# Redesigning a minibinder against a DUF3806 protein

The target is a DUF3806 domain-containing protein from an unclassified Agarivorans.

Target sequence: MDNQQFSTLMAETAEDAVNFIESTSSERPDYSLTSLALVDQLIESLSTQHLDEKEMFTYSYMLGAYLGEVYKKQAGGEWLFIEETEDEPPQTFFKNGERSIAFPGKVYHALFGQEEITMSEYIEQLLED

Starting binder sequence: SKKLKDLTPKQYRSILFKLFVTARFLVKKYGFKDKDEFMEVFLKELFAENPDIKEMYENDPDFREQVRKDGIGLYEPFKAN

The two are predicted to dock like this:
């Protein structure tokens, strides 16, 4: 999969997050910074549930793709796909200058309760740099 | 031949990624009547792009069950109303 195909995949996955959030909260996120509050609320709700590995993967990629598209709208950048090896799974990064951000991985850790700040706060910190 | 029981969690996540890519493409490109129609096309496309997954699917009942379960679970989040 080339980077153009991957970028299309991630943009469409972000829209899946939009549709999912609308179906669960009756509010449709609009890729604004303020819309990240809806992501924060969903993560908090999901983090109290027992999620299997497929659910963890799906939410991490949907919400991670959404975070990346919000960040892209504010700061530019592009998605980067790193193909699997025998020892490593495929990796998804968002690249902006010298910075590589693992948005799906960040959400994955947040769902486990391993993040000290919300995704809203995280995006705000990335933009301040 | 590889079996589901022989996969590490990391190795199965690589398979989940391939299931996700296939499901995502199909749900956005096609309207499916139900999950049975989706699953038929999904497995066909998955195996065309991933011969190693096809081999495991054909030879391991536990892998078949897991892939069908996870494939249906991927259909539901992406299904258009």
């Amino acid at each position: 999969m080339d980077n153009q195909q991957f970028s299309t995949l991630m943009a469409e996955t972000a829209e899946d997050a939009v549709n999912f959030i609308e179906s669960t909260s009756s509010e449709r996120p609009d890729y604004s910074l303020t819309s990240l509050a809806l992501v924060d609320q969903l993560i908090e709700s999901l983090s109290t549930q027992h999620l299997d590995e497929k659910e963890m993967f799906t939410y991490s990629y949907m919400l991670g793709a959404y975070l990346g598209e919000v960040y892209k709208k504010q700061a530019g950048g592009e998605w980067l796909f790193i193909e699997e090896t025998e020892d490593e799974p495929p990796q998804t990064f968002f690249k902006n200058g010298e910075r590589s951000i693992a948005f799906p991985g960040k959400v994955y850790h947040a769902l486990f309760g391993q993040e000290e700040i919300t995704m809203s706060e995280y995006i705000e910190q990335l933009l301040e740099d | 031949s590889k079996k589901l029981k022989d996969l590490t969690p990391k190795q199965y996540r690589s398979i989940l990624f391939k299931l996700f890519v296939t499901a995502r493409f199909l749900v956005k490109k096609y309207g499916f009547k139900d999950k049975d129609e989706f699953m038929e096309v999904f497995l066909k496309e998955l195996f065309a792009e991933n011969p190693d997954i096809k081999e495991m699917y054909e030879n391991d009942p536990d892998f078949r069950e897991q892939v069908r379960k996870d494939g249906i679970g991927l259909y539901e989040p992406f299904k258009a109303n």

All structures and binding outcomes here come from computer prediction, not from measurement.

## Round 1: R24K/K69D/F78Y

Binder Arg24 rests on target Leu9 and forms a salt bridge with Asp16. Binder Lys69 has no steady partner, and Phe78 touches target Asp16 and Met62. What do these replacements do?

Prediction: Binding is about unchanged, so the starting design remains the reference, the best design so far. Lys24 keeps arginine's contacts, probably because it keeps the charge. Asp69 grazes target Lys54, and Tyr78 lies against target Phe20.

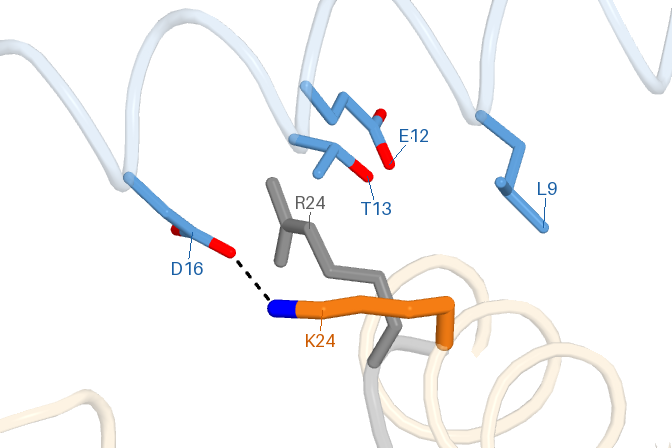
R24K near target Leu9, Glu12, Thr13 and Asp16, with the old side chain gray, the new one orange and target residues blue. Each close-up shows one of several predicted models, with close polar atoms joined by dashes; the text counts only contacts that most of the models share.

## Round 2: K18F

Binder Lys18, in helix 1, forms a salt bridge with target Glu84. How does an aromatic ring fare here?

Prediction: Binding is far weaker, and the binder cannot be placed reliably. Phenylalanine cannot pair with a carboxylate, which likely explains the loss.

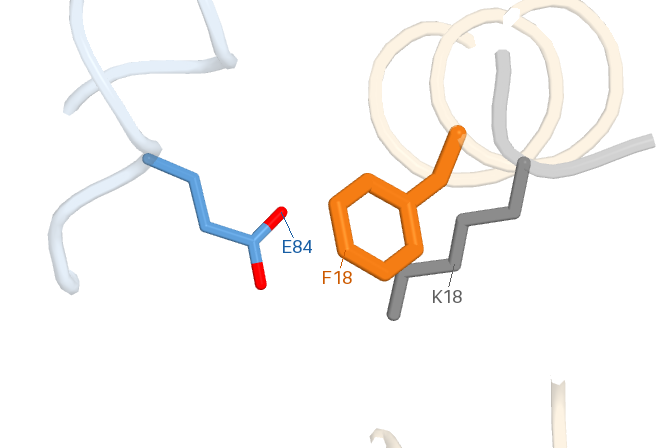
K18F beside target Glu84.

## Round 3: K10R/F20L/P77R

Binder Lys10 hydrogen-bonds to the target's Asp87 backbone, pairs with Glu88 and touches Pro89. Binder Phe20 sits against target Leu9, Thr13, Phe57 and Tyr61, while binder Pro77 brushes target Thr58. What follows from changing them together?

Prediction: Far weaker binding results, with no dependable model of the complex. Leucine may underfill the aromatic patch, but no replacement can be singled out.

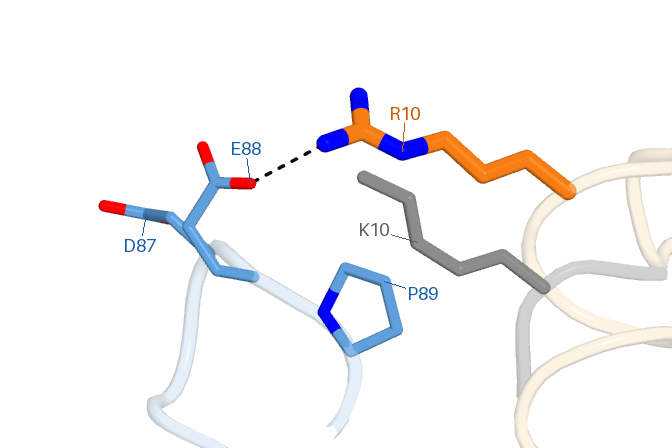
K10R near target Asp87, Glu88 and Pro89.

## Round 4: L16F/K69R/P77S

Binder Leu16 lies against target Glu53 and Lys54. In binder helix 4, Lys69 has no lasting contact and Pro77 only skims target Thr58. How does this combination compare?

Prediction: Binding weakens, and the binder's position is uncertain. A ring may fit poorly at 16, though the other replacements could contribute.

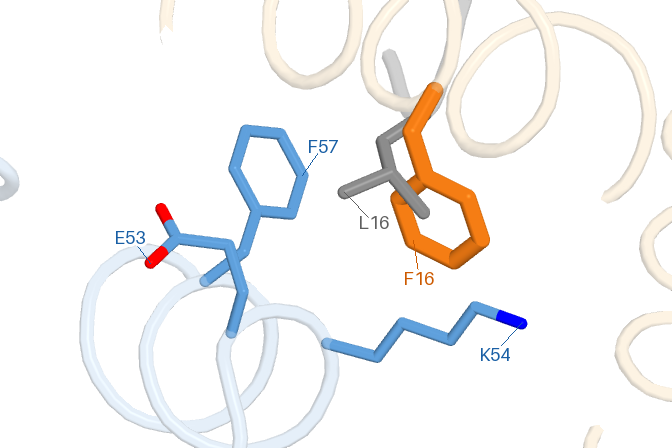
L16F near target Glu53, Lys54 and Phe57.

## Round 5: R13K/K18A/R24L

Binder Arg13, Lys18 and Arg24 form salt bridges with target Glu53, Glu84 and Asp16, respectively. What happens when one keeps its charge and the others become neutral?

Prediction: Binding is weaker, and no trustworthy arrangement emerges. Removing positive charges from opposite an acidic surface is a plausible cause.

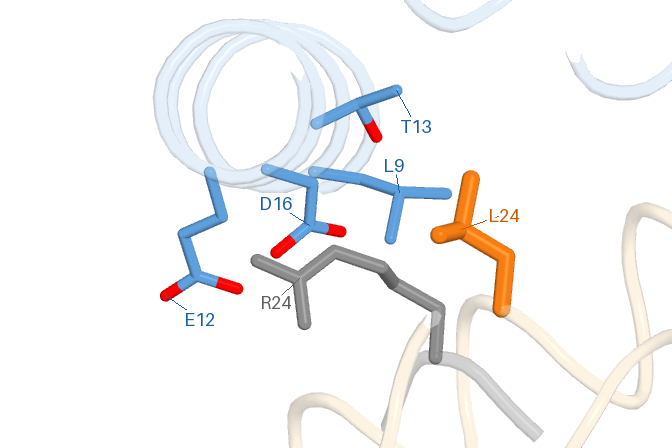
R24L near target Leu9, Glu12, Thr13 and Asp16.

## Round 6: R13Q

Binder Arg13 pairs with target Glu53. What does a shorter, neutral amide do in its place?

Prediction: Binding is stronger, and R13Q enters the reference. Gln13 only grazes target Phe57 and Tyr108, while binder Lys10 loses target Glu88 and binder Phe20 loses target Leu9. These contacts do not explain the gain.

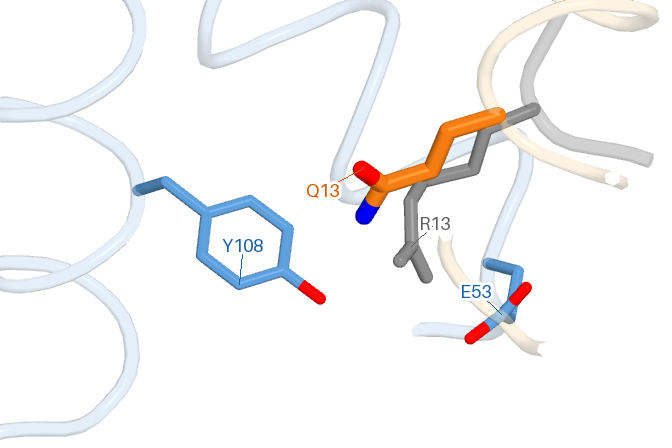
R13Q near target Glu53 and Tyr108.

## Round 7: F20W

In the reference, binder Phe20 now leans only on target Phe57. How does a larger ring system fare?

Prediction: Binding strengthens, so F20W is carried forward. Trp20 spans target Leu9, Thr13, Phe57 and Tyr61, probably covering this largely hydrophobic patch more fully. Binder Gln13 gains a hydrogen bond to the target's Glu53 backbone. Binder Arg24 pairs with target Glu12, although binder Lys28 loses target Asp16.

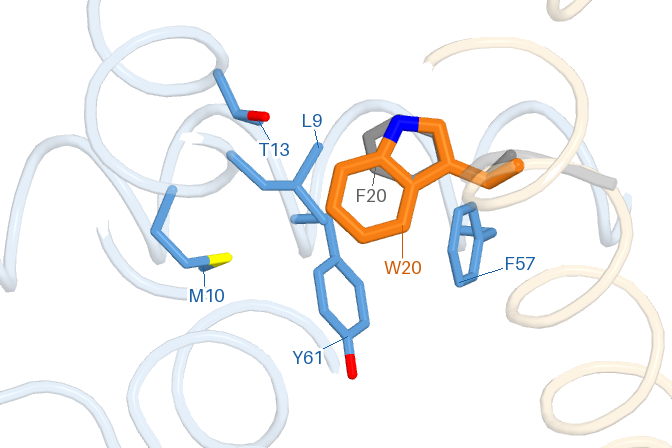
F20W among target Leu9, Met10, Thr13, Phe57 and Tyr61.

## Round 8: L16Y

Binder Leu16 nestles against target Glu53, Lys54 and Phe57. What is the effect of tyrosine?

Prediction: Binding becomes far weaker. Tyr16 keeps target Lys54 and Phe57 but loses Glu53, and binder Gln13 loses its hydrogen bonds to that glutamate. The ring may disturb the local fit, despite a new salt bridge between binder Asp70 and target Lys54.

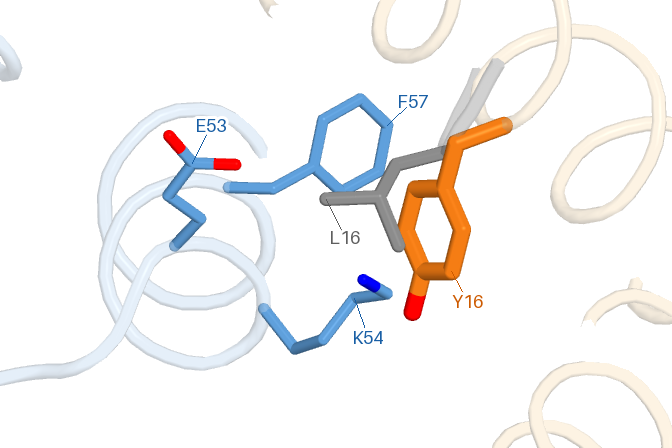
L16Y near target Glu53, Lys54 and Phe57.

## Round 9: E65K

Binder Glu65, in helix 4, makes no steady contact with the target. Does reversing its charge matter?

Prediction: Binding stays about the same, and the reference stands. Lys65 also finds no partner, which probably explains the indifference.

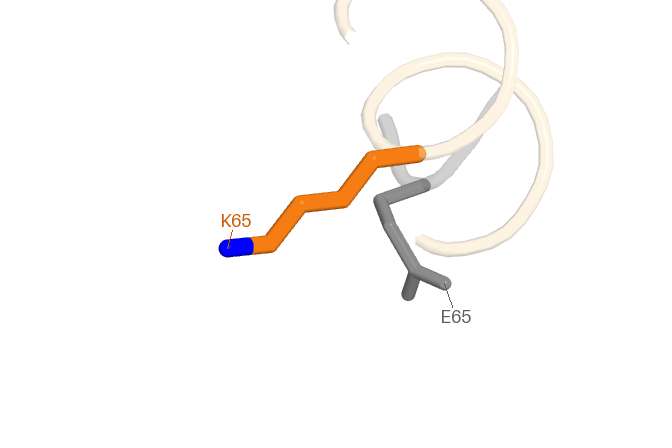
E65K, with no target residue close enough to draw.

## Round 10: F17L

Binder Phe17 is surrounded by target Phe6, Phe57, Tyr61, Phe81 and Pro90. How does a smaller hydrophobic residue compare?

Prediction: It gives far weaker binding. Leu17 reaches the same residues except Phe6, and binder Gln13 loses its bond to the target's Glu53 backbone. This aromatic pocket seems to need the depth and flat face of a ring.

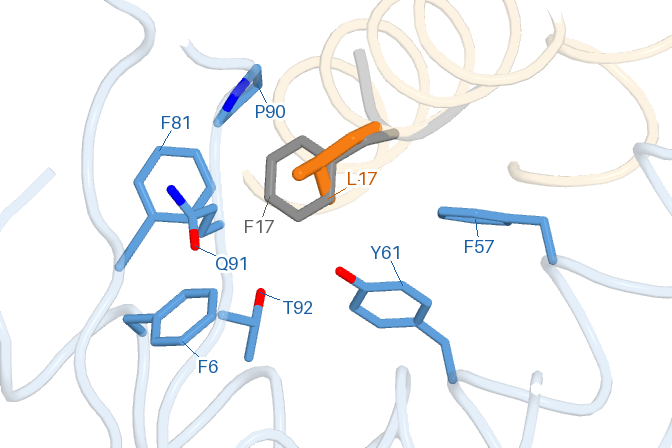
F17L among target Phe6, Phe57, Tyr61, Phe81 and Pro90.

## Round 11: V21Y

Binder Val21 touches target Met1. What does a longer, aromatic side chain bring?

Prediction: Weaker binding follows. Tyr21 adds target Leu9, but binder Phe17 loses target Phe6, and binder Gln13 loses target Phe57 and the Glu53 backbone. The extra bulk may unseat helix 1.

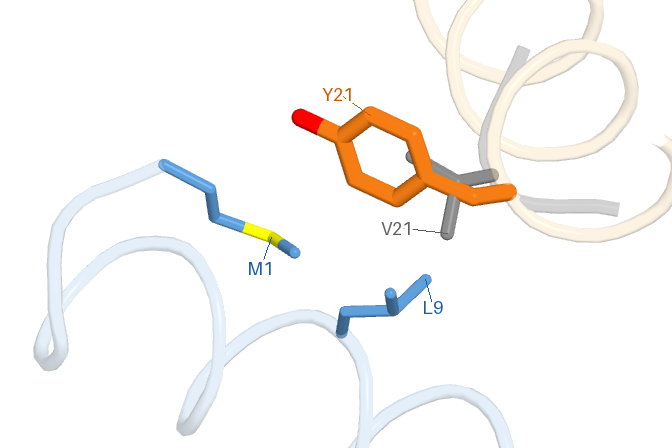
V21Y near target Met1 and Leu9.

## Round 12: K18S

Binder Lys18 still pairs with target Glu84. How does a small polar residue fare?

Prediction: Binding is far weaker. Ser18 has no steady partner, and binder Gln13 loses its hydrogen bonds to target Glu53, although binder Lys10 regains target Glu88. With phenylalanine and serine each unfavorable alone, the long, positive side chain appears important.

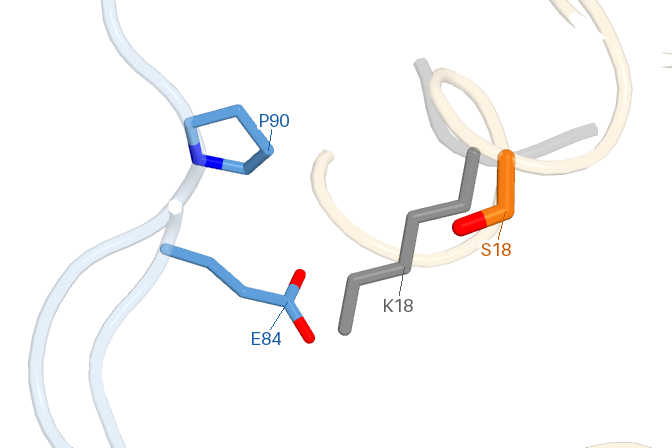
K18S near target Glu84 and Pro90.

## Round 13: D34N/E65K/F78I

Binder Asp34, in a loop, and Glu65 have no stable target contacts. Binder Phe78 touches target Asp16. What do these replacements do together?

Prediction: Binding is stronger, and all three join the reference. Ile78 settles against target Phe20, Thr58 and Tyr59, while the binder's Gly73 backbone hydrogen-bonds to target Lys54. Asn34 and Lys65 stay clear of the target. Better seating of helix 4 is a plausible reason, but F78I is not tested alone.

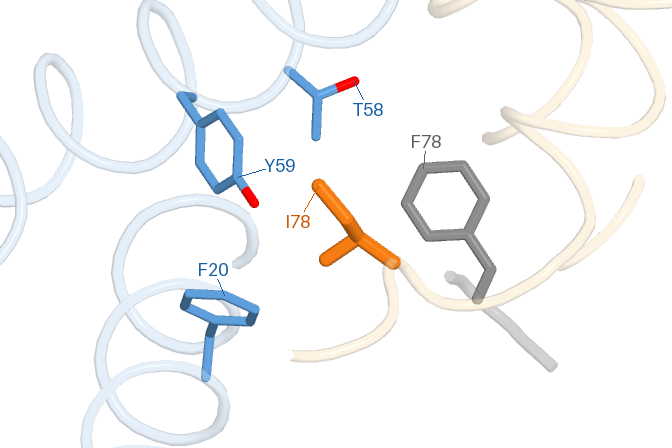
F78I near target Phe20, Thr58 and Tyr59, with the old binder laid onto the new pose.

## Round 14: W20F

Binder Trp20 covers target Leu9, Thr13, Phe57 and Tyr61. What does returning to phenylalanine do in this reference?

Prediction: Binding is far weaker, so tryptophan stays. Binder Phe20 misses target Tyr61, and binder Gln13 loses target Tyr108 and the Glu53 backbone. In this setting, the smaller ring apparently leaves the patch underfilled.

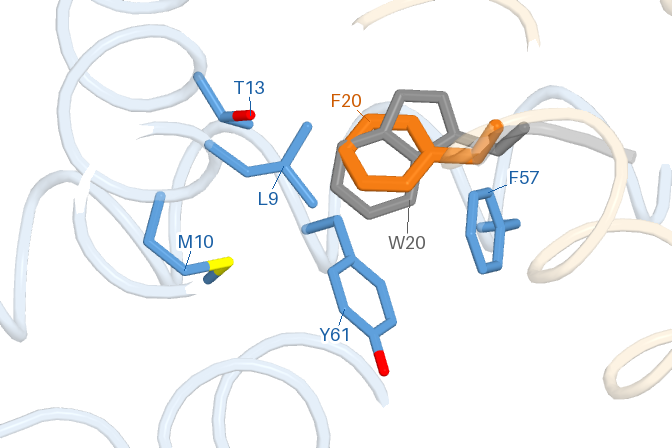
W20F among target Leu9, Met10, Thr13, Phe57 and Tyr61.

## Round 15: L16W

Binder Leu16 contacts target Glu53, Lys54 and Phe57. How does tryptophan compare?

Prediction: Binding weakens. Trp16 loses target Glu53, and binder Gln13 loses its hydrogen bonds there, although binder Phe25 picks up target Gln5 and Leu9. The pattern echoes tyrosine and suggests that aromatic rings are too bulky here.

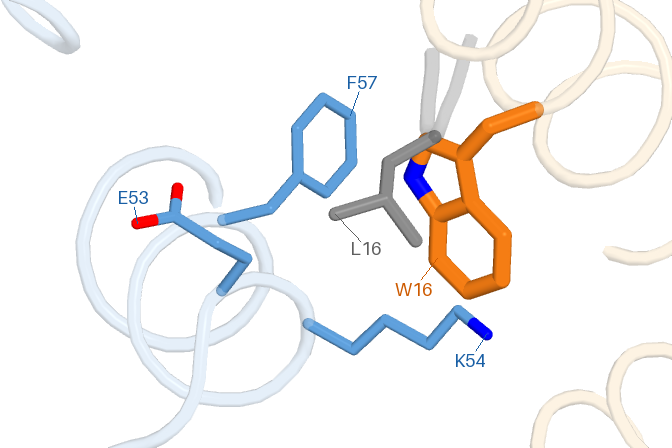
L16W near target Glu53, Lys54 and Phe57.

## Round 16: R24F/L74I/I78L

Binder Arg24 touches target Leu9 and pairs with Asp16. Binder Leu74 rests on target Lys54, and binder Ile78 on target Phe20, Thr58 and Tyr59. What follows from a ring at 24 and swapped isomers in helix 4?

Prediction: Binding is far weaker, and the complex cannot be modelled with confidence. Losing arginine's charge is a likely contributor, though altered branching at 74 and 78 may also matter.

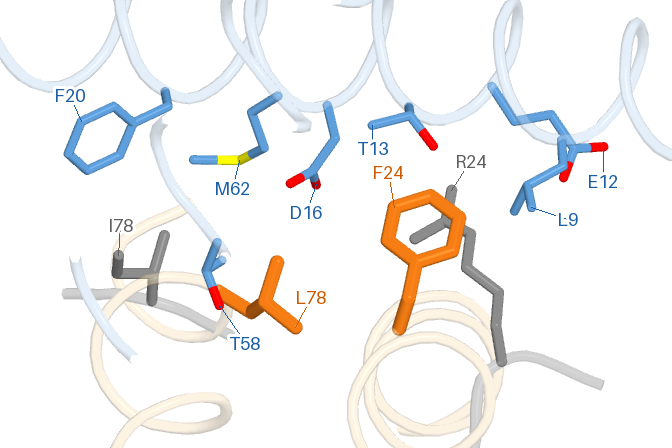
R24F and I78L near target Leu9, Glu12, Asp16, Phe20, Thr58 and Met62.

## Round 17: W20F/P77F/I78F

Binder Trp20 spans target Leu9, Thr13, Phe57 and Tyr61. Binder Pro77 has no steady contact, and Ile78 meets target Phe20, Thr58 and Tyr59. How does phenylalanine at each position fare?

Prediction: Binding is stronger, and this design becomes the reference. The binder shifts, placing its Phe20 against target Thr13, Phe57, Thr58 and Tyr61. Phe77 lies on target Phe20, Thr58 and Met62, while Phe78 just brushes target Asp16. Binder Lys28 pairs with that aspartate again. Since W20F alone gives far weaker predicted binding, the helix 4 replacements seem to compensate, perhaps through Phe77's new hydrophobic contacts.

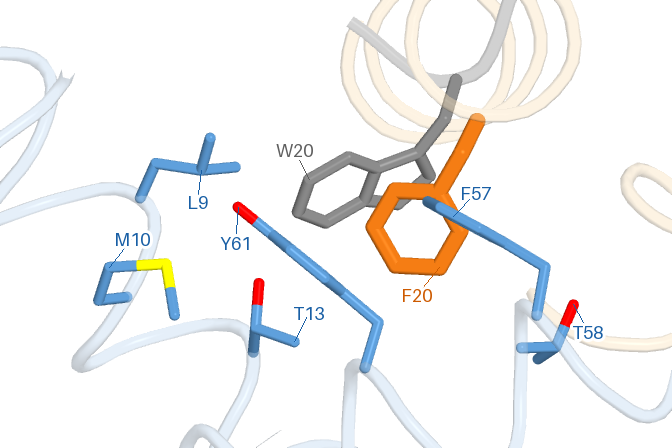
W20F among target Leu9, Thr13, Phe57, Thr58 and Tyr61.

## Round 18: K10S/S14K/R24A

Binder Lys10 and Ser14 touch target Pro89. Binder Arg24 forms salt bridges with target Glu12 and Asp16 and hydrogen-bonds to the Glu12 backbone. What does rearranging these charges do?

Prediction: Far weaker binding results. Ser10 only skims target Pro89, Lys14 meets target Pro90, and Ala24 grazes target Leu9. The lost salt bridges are a likely cause, though the replacements are not separated.

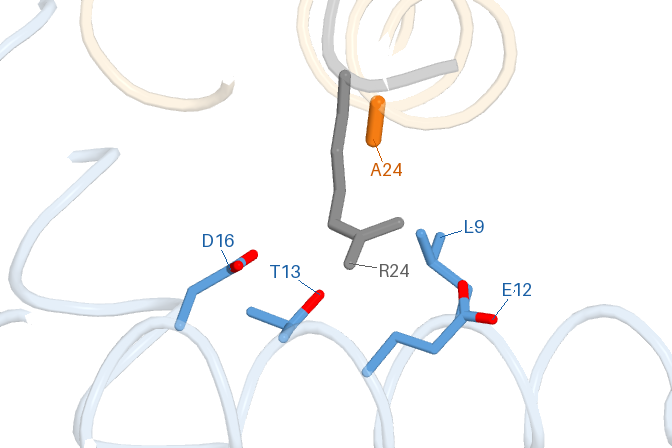
R24A near target Leu9, Glu12, Thr13 and Asp16.

## The best design

The best design comes from round 17 and carries R13Q/D34N/E65K/P77F, with positions 20 and 78 back at phenylalanine. Its predicted binding is far stronger than that of the starting design, and its interface is modelled with confidence.

Final binder sequence: SKKLKDLTPKQYQSILFKLFVTARFLVKKYGFKNKDEFMEVFLKELFAENPDIKEMYENDPDFRKQVRKDGIGLYEFFKAN

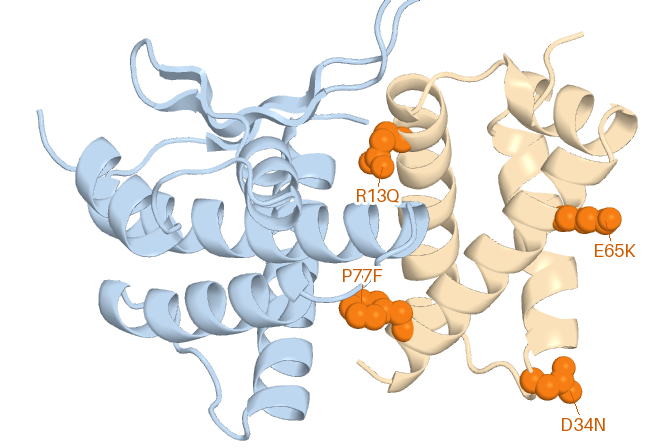
The whole final complex, with the target pale blue, the binder pale orange and side chains that differ from the start as orange spheres.

## What this target wants

The predictions favor a hydrophobic center on binder helix 1: phenylalanine at 17 in the pocket of target Phe57, Tyr61, Phe81 and Pro90, and an aromatic residue at 20. Tryptophan is preferred at 20 with the original proline at 77, while phenylalanine does well alongside Phe77 and Phe78. Helix 4 adds hydrophobic contact with target Phe20 and Thr58, through either Ile78 or Phe77.

Around this center, the predictions favor lysine at binder position 18 for target Glu84, and a positive residue at 24 for target Glu12 and Asp16, although 24 is never changed alone. Neutral glutamine is preferred over arginine at 13, where it hydrogen-bonds to target Glu53.

The changes to avoid, on these predictions, are aromatic rings in place of binder Leu16, tyrosine in place of Val21, leucine at 17, and removing the charge at 18 or, probably, 24.